Tuning an antibody against a DUF1033 family protein

The target is a DUF1033 family protein from an unclassified Sporosarcina. The site runs from a glutamate-rich helix through a short strand into a loop.

Target sequence: MYEVVYMKADFEPWWMFEEWREYSVTSKTFTDSQSMQEHLQQLIEEMLPQFDYYEHRKGCFHAFWSDSEKHYCEGCEGDSQIYHGIIVLFNDRPNLS

Starting antibody Fv: VH: QVQLVQSGAEVKKPGSSVKVSCKASGGTSGLGLVSWVRQAPGQGLEWMGWIVPSSGITNYAQKFQGRVIITADESSNTAYMELNSLKSEDTAVYYCAKMTVFLDDEPYGGGSAALDIWGQGTMVTVSS VL: DIVLTQTPLSLPVSLGDQASISCRSSQSLVDGNGNTNLHWYLQKPGQSPKLLIYKVSNRASGVPDRFSGSGSGTDFTLKISRVEAEDLGVYFCSQTLRKGPPTFGAGTKLELK

Predicted starting complex, target first:
Amino acid sequence: MYEVVYMKADFEPWWMFEEWREYSVTSKTFTDSQSMQEHLQQLIEEMLPQFDYYEHRKGCFHAFWSDSEKHYCEGCEGDSQIYHGIIVLFNDRPNLS
Amino acid sequence: QVQLVQSGAEVKKPGSSVKVSCKASGGTSGLGLVSWVRQAPGQGLEWMGWIVPSSGITNYAQKFQGRVIITADESSNTAYMELNSLKSEDTAVYYCAKMTVFLDDEPYGGGSAALDIWGQGTMVTVSS
Amino acid sequence: DIVLTQTPLSLPVSLGDQASISCRSSQSLVDGNGNTNLHWYLQKPGQSPKLLIYKVSNRASGVPDRFSGSGSGTDFTLKISRVEAEDLGVYFCSQTLRKGPPTFGAGTKLELK
């Protein structure tokens, strides 16, 4: 069972900090790899033109961000960078390449 | 793979409007981001704008701001481009197109995109 | 907007010739990941543009190896090693650097002498 999670957080998706699922905005599940990959490709195509920066890691983590999208973090006494993330999971674990 | 099929040619009078459709087929995903590009006879290519259908976010070229409306209907996998207040210089072939993303090699990198999938084009002729 | 200047605008050739087309950008096309966002298209009469080369030098699927791209930063070249009849048409360079609209060069018409 594949799952593609879109999330929005003040950390990159590859850290997978405790309770990272609380930052999930949407998710979709697939029974086959091909359908999952087509959905992932479409998300990347939609996100890429909307943001200044993009990075992917390990075949399953994607981050999109722009310098202008930040959130004030009282604990940090400053602005934190907002990241739009995609995580690809297989059986509830990162789908590492 | 994904194919884009556009509505047929149109002949319009100055001051009127045209709405061109672009239907995506052959994929398993939804419509996705769609761009519109036009080409006047004997001229180069001119980007008009794009839409992200899932969110309705649009981005228009400054030249067309206020005259162009790009919309999408996800249920029919169809995007639309409407151009208002037509003038003779709007005579052109209008294309819808989609980007393909080319990722850097794993395990770490970025990516680029290029307009790769094009509709067949729709000729719009504006004459009195 | 980023201006792409193509030279020449018309390139008469004989079949079998080598052809070379230049594209110059008004600013660097290198993004924050080091990718150079310059692409080449061929448009035959009555047809939609077809992607030939993406990211300077990568051939799109089905594109013969007689097509090659090179360049860096702001200066780019498309070469055809041995022109065939099916190669005739108009060639465009294009850029997709993400902080502004995509733009296109004016085109180079490859035609028989």
């Amino acid at each position: 069972m594949y799952e593609v999670v879109y999330m929005k957080a003040d950390f990159e998706p590859w850290w997978m900090f405790e309770e990272w699922r609380e930052y999930s905005v949407t998710s979709k599940t697939f029974t086959d790899s091909q359908s999952m990959q087509e959905h992932l490709q479409q998300l990347i195509e939609e996100m890429l033109p909307q943001f200044d920066y993009y990075e992917h890691r390990k075949g399953c983590f994607h981050a999109f961000w722009s310098d202008s999208e930040k959130h004030y973090c009282e604990g940090c006494e400053g602005d934190s960078q907002i990241y739009h993330g995609i995580i690809v999971l297989f059986n509830d674990r990162p789908n590492l390449s | 793979q994904v194919q884009l099929v556009q509505s047929g040619a149109e002949v319009k009078k100055p001051g009127s409007s045209v709405k061109v459709s672009c239907k995506a087929s052959g994929g398993t995903s939804g419509l996705g981001l769609v761009s519109w590009v036009r080409q006047a006879p004997g001229q180069g290519l001119e980007w008009m704008g794009w839409i992200v259908p899932s969110s309705g976010i649009t981005n228009y070229a400054q030249k067309f701001q206020g005259r162009v409306i790009i919309t999408a209907d996800e249920s029919s996998n169809t995007a639309y481009m409407e151009l208002n207040s037509l003038k003779s210089e709007d005579t052109a072939v209008y294309y819808c197109a989609k980007m393909t993303v080319f990722l850097d090699d794993e395990p770490y990198g970025g990516g680029s995109a290029a307009l790769d999938i094009w509709g067949q084009g729709t000729m719009v002729t504006v004459s009195s | 907007d980023i201006v792409l200047t193509q030279t020449p605008l018309s390139l008469p050739v004989s079949l079998g010739d080598q052809a070379s087309i230049s594209c110059r950008s008004s600013q660097s096309l290198v993004d924050g990941n080091g990718n150079t966002n310059l692409h080449w298209y061929l448009q035959k009469p009555g047809q939609s543009p077809k992607l030939l080369i993406y990211k300077v030098s990568n051939r799109a699927s089905g594109v013969p190896d007689r097509f090659s791209g090179s360049g860096s930063g702001t200066d780019f070249t498309l070469k055809i090693s041995r022109v065939e009849a099916e190669d005739l048409g108009v060639y465009f360079c294009s850029q997709t650097l993400r902080k502004g609209p995509p733009t296109f060069g004016a085109g180079t018409k490859l035609e028989l002498k």

Every structure here, and every gain, loss or tie, is computed rather than measured. Antibody residues are marked VH or VL and numbered sequentially along each chain. Each candidate is compared with the parent sequence, the best design so far, and its mutations are kept only if it improves on that parent.

1. With VH Ser29Gly and Pro53Lys, predicted binding is about as good as the parent's. Both positions only graze the target's helix, before and after. Hydrogen bonds elsewhere are both gained and lost, perhaps cancelling out, and the parent stays.

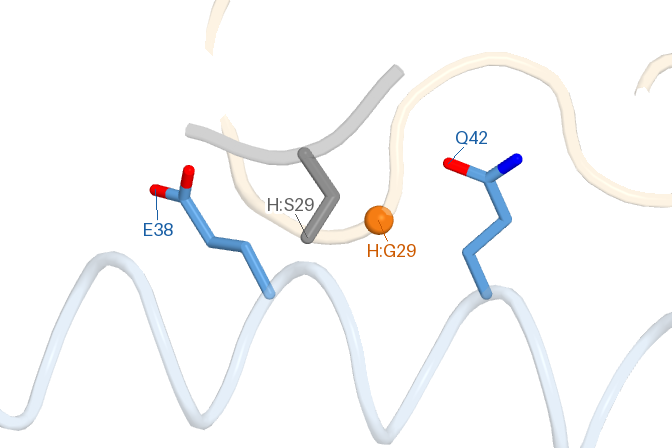
VH Ser29Gly near target Glu38 and Gln42, with the old side chain gray, the new residue orange and the target blue. Here and below, any dashes link polar atoms that lie close in one sampled model; a bond that most other predictions lack is treated as absent in the text.

2. If VH Gly30Tyr and Gly111Leu are introduced, predicted binding falls sharply. Where the glycines hardly reached the target, VH Tyr30 hydrogen-bonds to its Glu45 and VH Leu111 rests against its Leu48 and Tyr54. However, target Glu46 loses contact with VH Leu33 and lies near the like-charged VH Glu74, which may outweigh those gains.

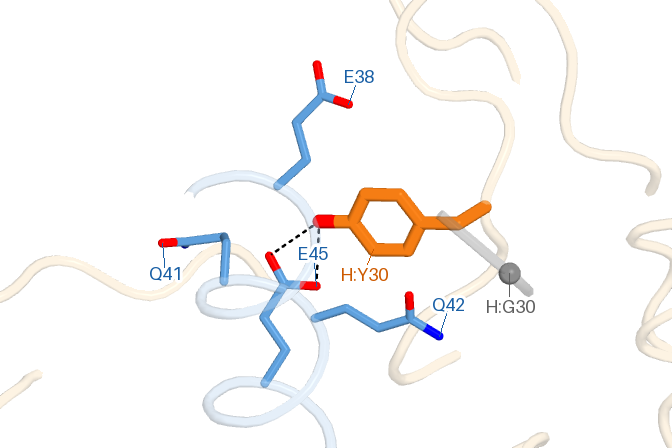
VH Gly30Tyr near target Gln42 and Glu45.

3. VH Leu33Ile with Gly110Lys is expected to leave the antibody much less able to bind. Isoleucine keeps leucine's contacts with target Glu46 and Pro49, but VH position 110 loses its backbone hydrogen bond to target His56. Glycine permits backbone shapes that other residues resist, so the lysine is the likelier cause.

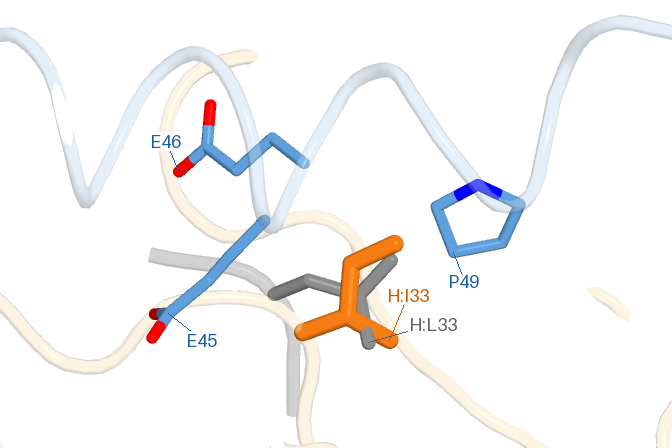
VH Leu33Ile near target Glu46 and Pro49.

4. I'd call VH Leu103Ile with Pro107Asp roughly neutral for predicted binding, so neither is kept. VH Ile103 lies against target Ile44 and His56, where leucine met Tyr54 and His56. The aspartate, like the proline, bonds to the backbone of target Lys58, so both replacements seem to fill the old roles.

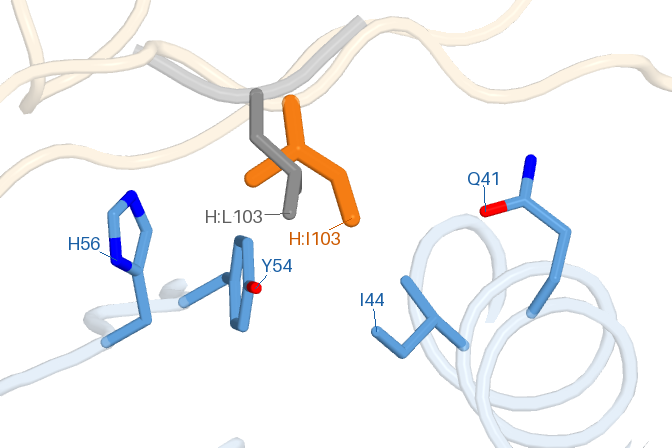
VH Leu103Ile near target Ile44, Tyr54 and His56.

5. Against this target, the VH Leu33Thr and Val52Thr candidate is a worse predicted binder than its parent. VH Thr52 still meets target Glu46, but VH Thr33 gives up leucine's hold on target Pro49, and VH Val101 loses target Leu48. Reduced hydrophobic contact plausibly outweighs new bonds to target Glu38.

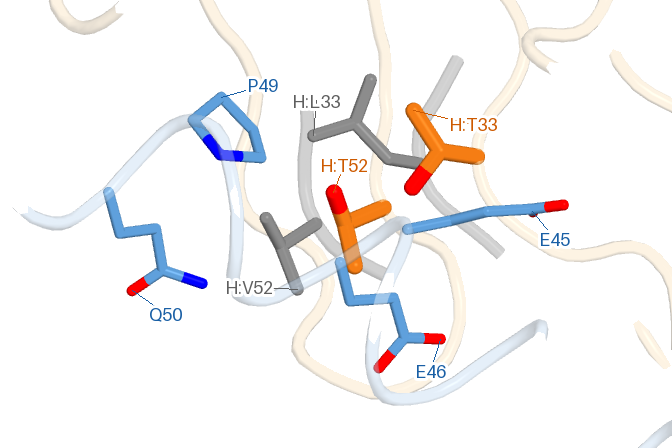
VH Leu33Thr and Val52Thr near target Glu46 and Pro49.

6. If VH Leu33Trp and Leu103Gly go in, the computed verdict is severe impairment. The leucines covered target Glu46, Pro49, Tyr54 and His56, but this candidate cannot be placed reliably, so its contacts are unknown. Crowding by tryptophan and a gap left by glycine are only guesses.

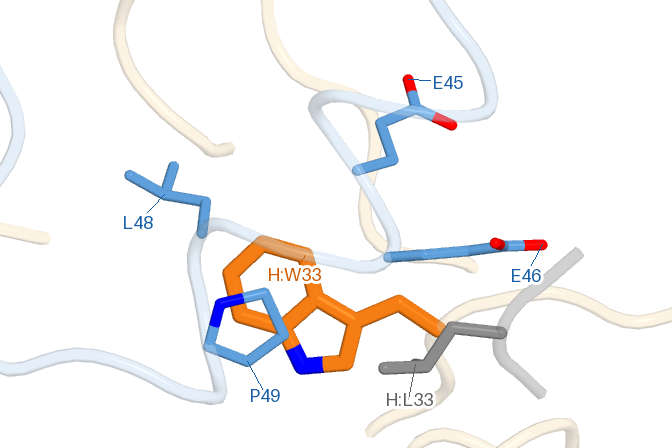
VH Leu33Trp near target Glu46 and Pro49.

7. VH Ser29Tyr with Gly32Ala is expected to make the antibody better able to bind. The old residues only skimmed the helix, whereas the tyrosine lies against target Glu38 and Gln42, and the alanine against target Gln42 and Glu45. A ring and a methyl group probably suit the carbon stems of these polar side chains. Both join the parent sequence.

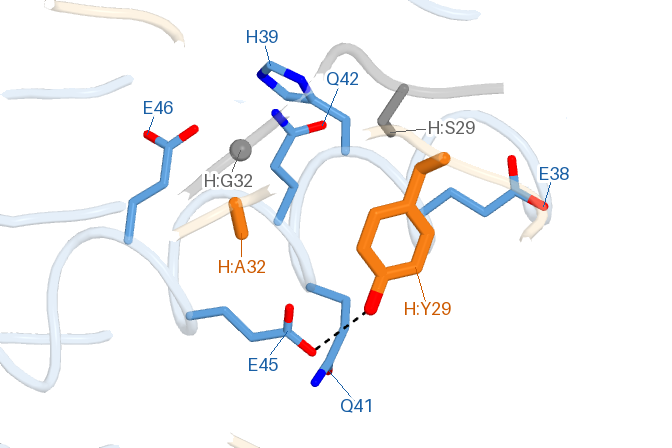
VH Ser29Tyr and Gly32Ala near target Glu38, Gln42 and Glu45.

8. I'd call VH Lys98Arg with Ser112Glu a heavy loss for predicted binding. In the parent, the lysine forms a salt bridge with target Glu45 and the serine brushes target Leu48. No dependable structure emerges, though arginine preserves the positive charge and an extra acid near this acidic helix could be unfavorable.

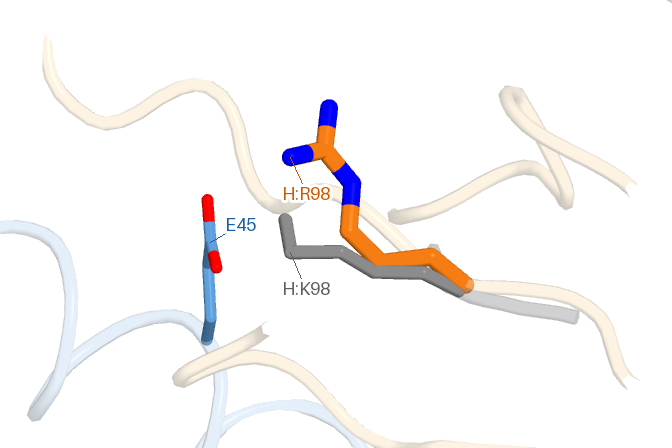
VH Lys98Arg overlaid on the parent's pose beside target Glu45.

9. The VH Tyr29Phe and Gly109Asn candidate is modelled as a far worse binder than its parent. It removes a hydroxyl from the ring beside target Glu38 and Gln42, and replaces a glycine whose backbone pairs with that of target His56. Its placement is too uncertain for contacts to explain the drop.

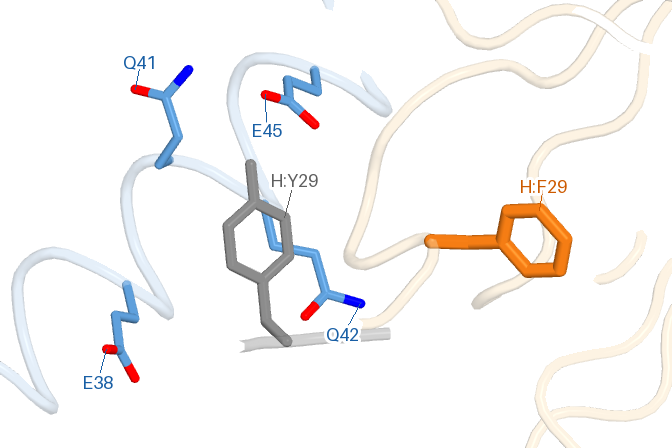
VH Tyr29Phe overlaid on the parent's pose near target Glu38, Gln42 and Glu45.

10. If VH Gly109Tyr and Gly110Ile are introduced, predicted binding suffers greatly. Both glycines' backbone bonds to target His56 disappear, as does the bond from VH Glu106. The tyrosine meets target Gly59 instead, and the isoleucine finds no lasting partner. Bulk here seems to disturb how CDR-H3, the third VH binding loop, follows the strand.

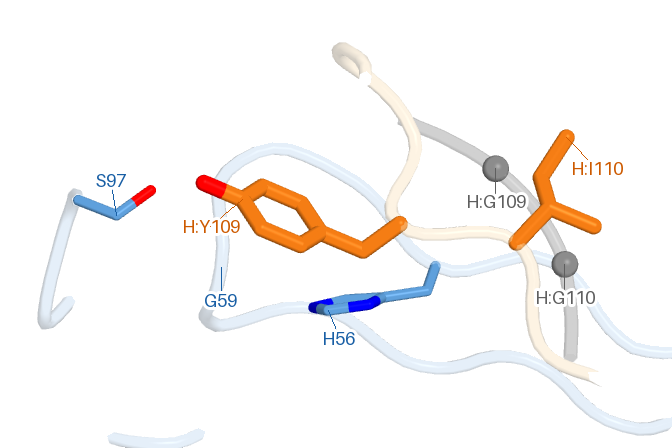
VH Gly109Tyr and Gly110Ile with target His56 and Gly59.

11. VH Leu33Ser with VL Arg98Leu is expected to leave the antibody less able to bind. Serine scarcely reaches target Pro49, which leucine covered. VL Arg98 donated hydrogen bonds to the backbone of target Leu48, Phe51 and Asp52. Its replacement still fits against that stretch, but a hydrocarbon side chain cannot supply those bonds.

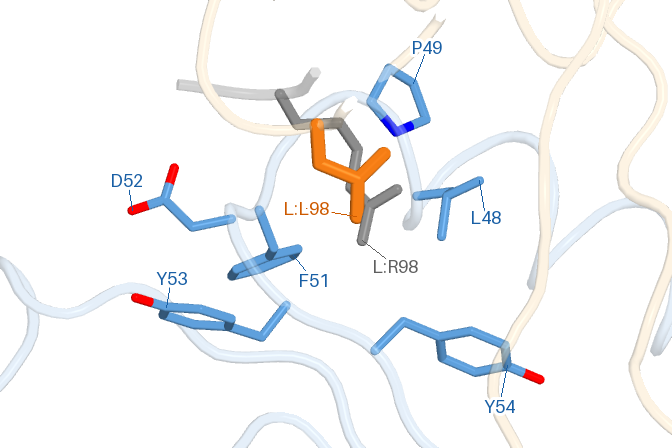
VL Arg98Leu near target Leu48, Phe51 and Asp52.

12. I'd call VH Gly30Ser with VL Asn33Ser a predicted winner. VH Ser30 hydrogen-bonds to target Gln42, where glycine had no stable contact. VL Ser33 restores a bond to the backbone of target Tyr54, which asparagine made at the start but lacks in the parent. Short hydroxyl side chains appear to fit these spots, and both are carried forward.

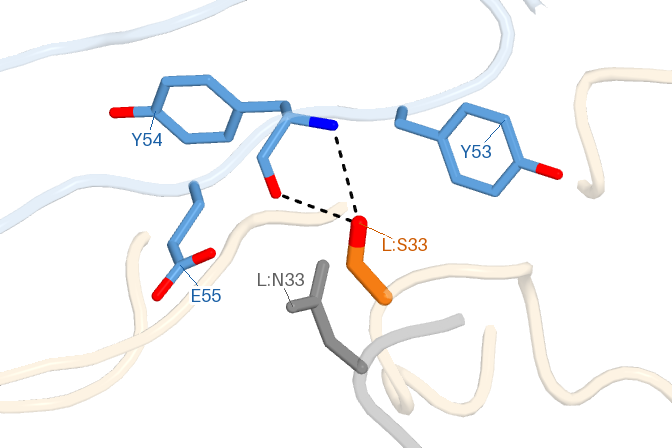
VL Asn33Ser near target Tyr53, Tyr54 and Glu55.

13. Against this target, the VH Val52Ile and Tyr108Gln candidate is a better predicted binder than its parent. Isoleucine's extra carbon extends contact from target Glu46 to Pro49 and Gln50. Glutamine keeps tyrosine's contact with target Arg57 and adds a hydrogen bond to target Glu55. Either gain may offset the loss of VH Ser30's bond, and both mutations enter the parent sequence.

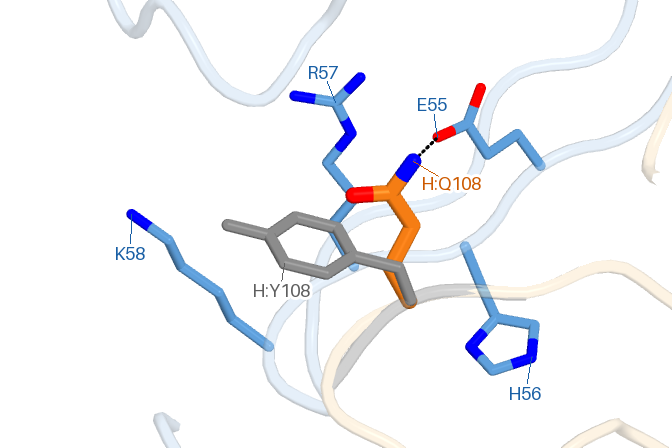
VH Tyr108Gln near target Glu55 and Arg57.

14. If VH Ala32Gly and Glu106Gln go in, computed binding is badly impaired. Glycine loosens the contact with target Gln42. The glutamate bonded to target His56 and the backbone of Lys58 and Gly59, whereas glutamine merely brushes His56, suggesting that a carboxylate suits this spot. VH Val101 also loses its backbone bonds to the helix.

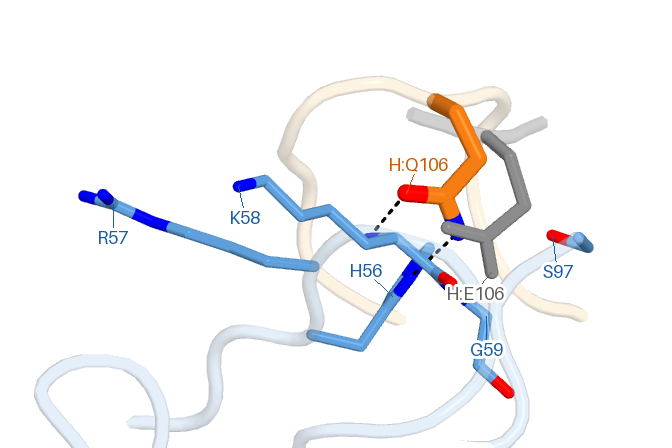
VH Glu106Gln near target His56, Lys58 and Gly59.

15. VH Asp104Lys with Glu106His is expected to leave the antibody far less able to bind. The lysine loses aspartate's backbone bond to target His56, and the histidine keeps none of glutamate's bonds. VH Leu103 also loses target Ile44 and His56, so removing both acids may unsettle the loop.

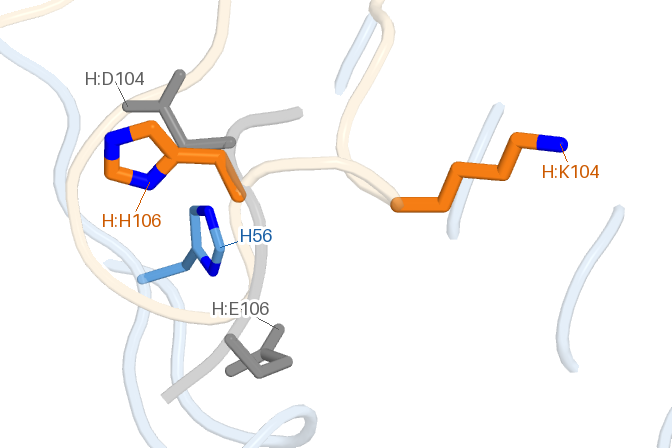
VH Asp104Lys and Glu106His with target His56.

16. I'd call VH Leu33Val with Gly109Ile a loss for predicted binding. The shorter valine only grazes target Pro49. VH Ile109 retains a backbone bond to target His56, but VH Leu103 loses its packing there and VH Glu106 its bond, perhaps because the branched side chain shifts the loop.

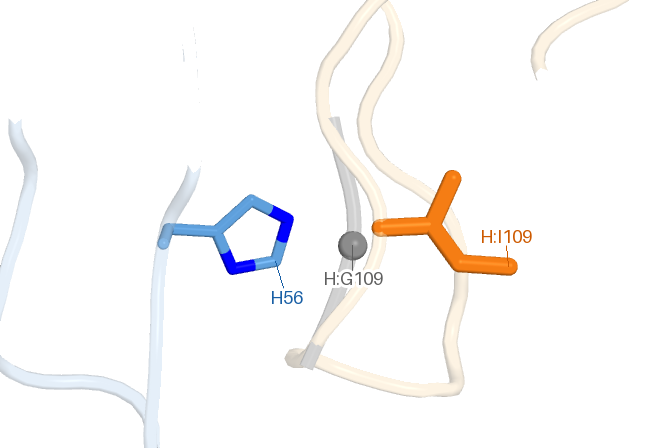
VH Gly109Ile beside target His56.

The best design is candidate 13, predicted to bind far better than the start, with a confidently modelled interface. It carries VH Ser29Tyr, Gly30Ser, Gly32Ala, Val52Ile and Tyr108Gln, plus VL Asn33Ser.

Final sequence: VH: QVQLVQSGAEVKKPGSSVKVSCKASGGTYSLALVSWVRQAPGQGLEWMGWIIPSSGITNYAQKFQGRVIITADESSNTAYMELNSLKSEDTAVYYCAKMTVFLDDEPQGGGSAALDIWGQGTMVTVSS VL: DIVLTQTPLSLPVSLGDQASISCRSSQSLVDGSGNTNLHWYLQKPGQSPKLLIYKVSNRASGVPDRFSGSGSGTDFTLKISRVEAEDLGVYFCSQTLRKGPPTFGAGTKLELK

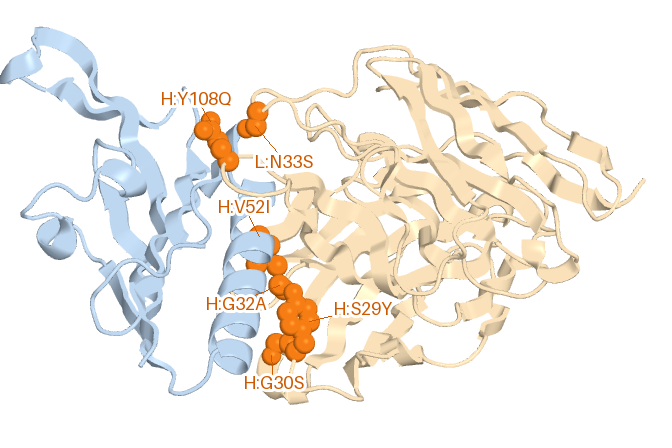
The final complex, with the target pale blue, the antibody pale orange and the changed side chains as orange spheres.

Because mutations come in pairs, preferences at single positions are inferences. Along the helix, the predictions favor tyrosine at VH 29, which ends up hydrogen-bonded to target Glu45, with small serine and alanine at VH 30 and 32, and VH Lys98 as the salt-bridge partner. They favor hydrophobic cover from VH Leu33, Trp50 and Ile52 over target Pro49, and from VH Val101 and Leu103 around target Ile44.

Along the strand and loop, they favor hydrogen bonding: VH Asp104, Glu106, Gly109 and Gly110 around target His56, VH Gln108 at target Glu55, and VL Ser33 and Arg98 on the target's backbone. They argue against enlarging the glycines at VH 109 to 111, removing the acids at VH 104 and 106, shortening VH Leu33, or trading bonds to the target's backbone for packing alone.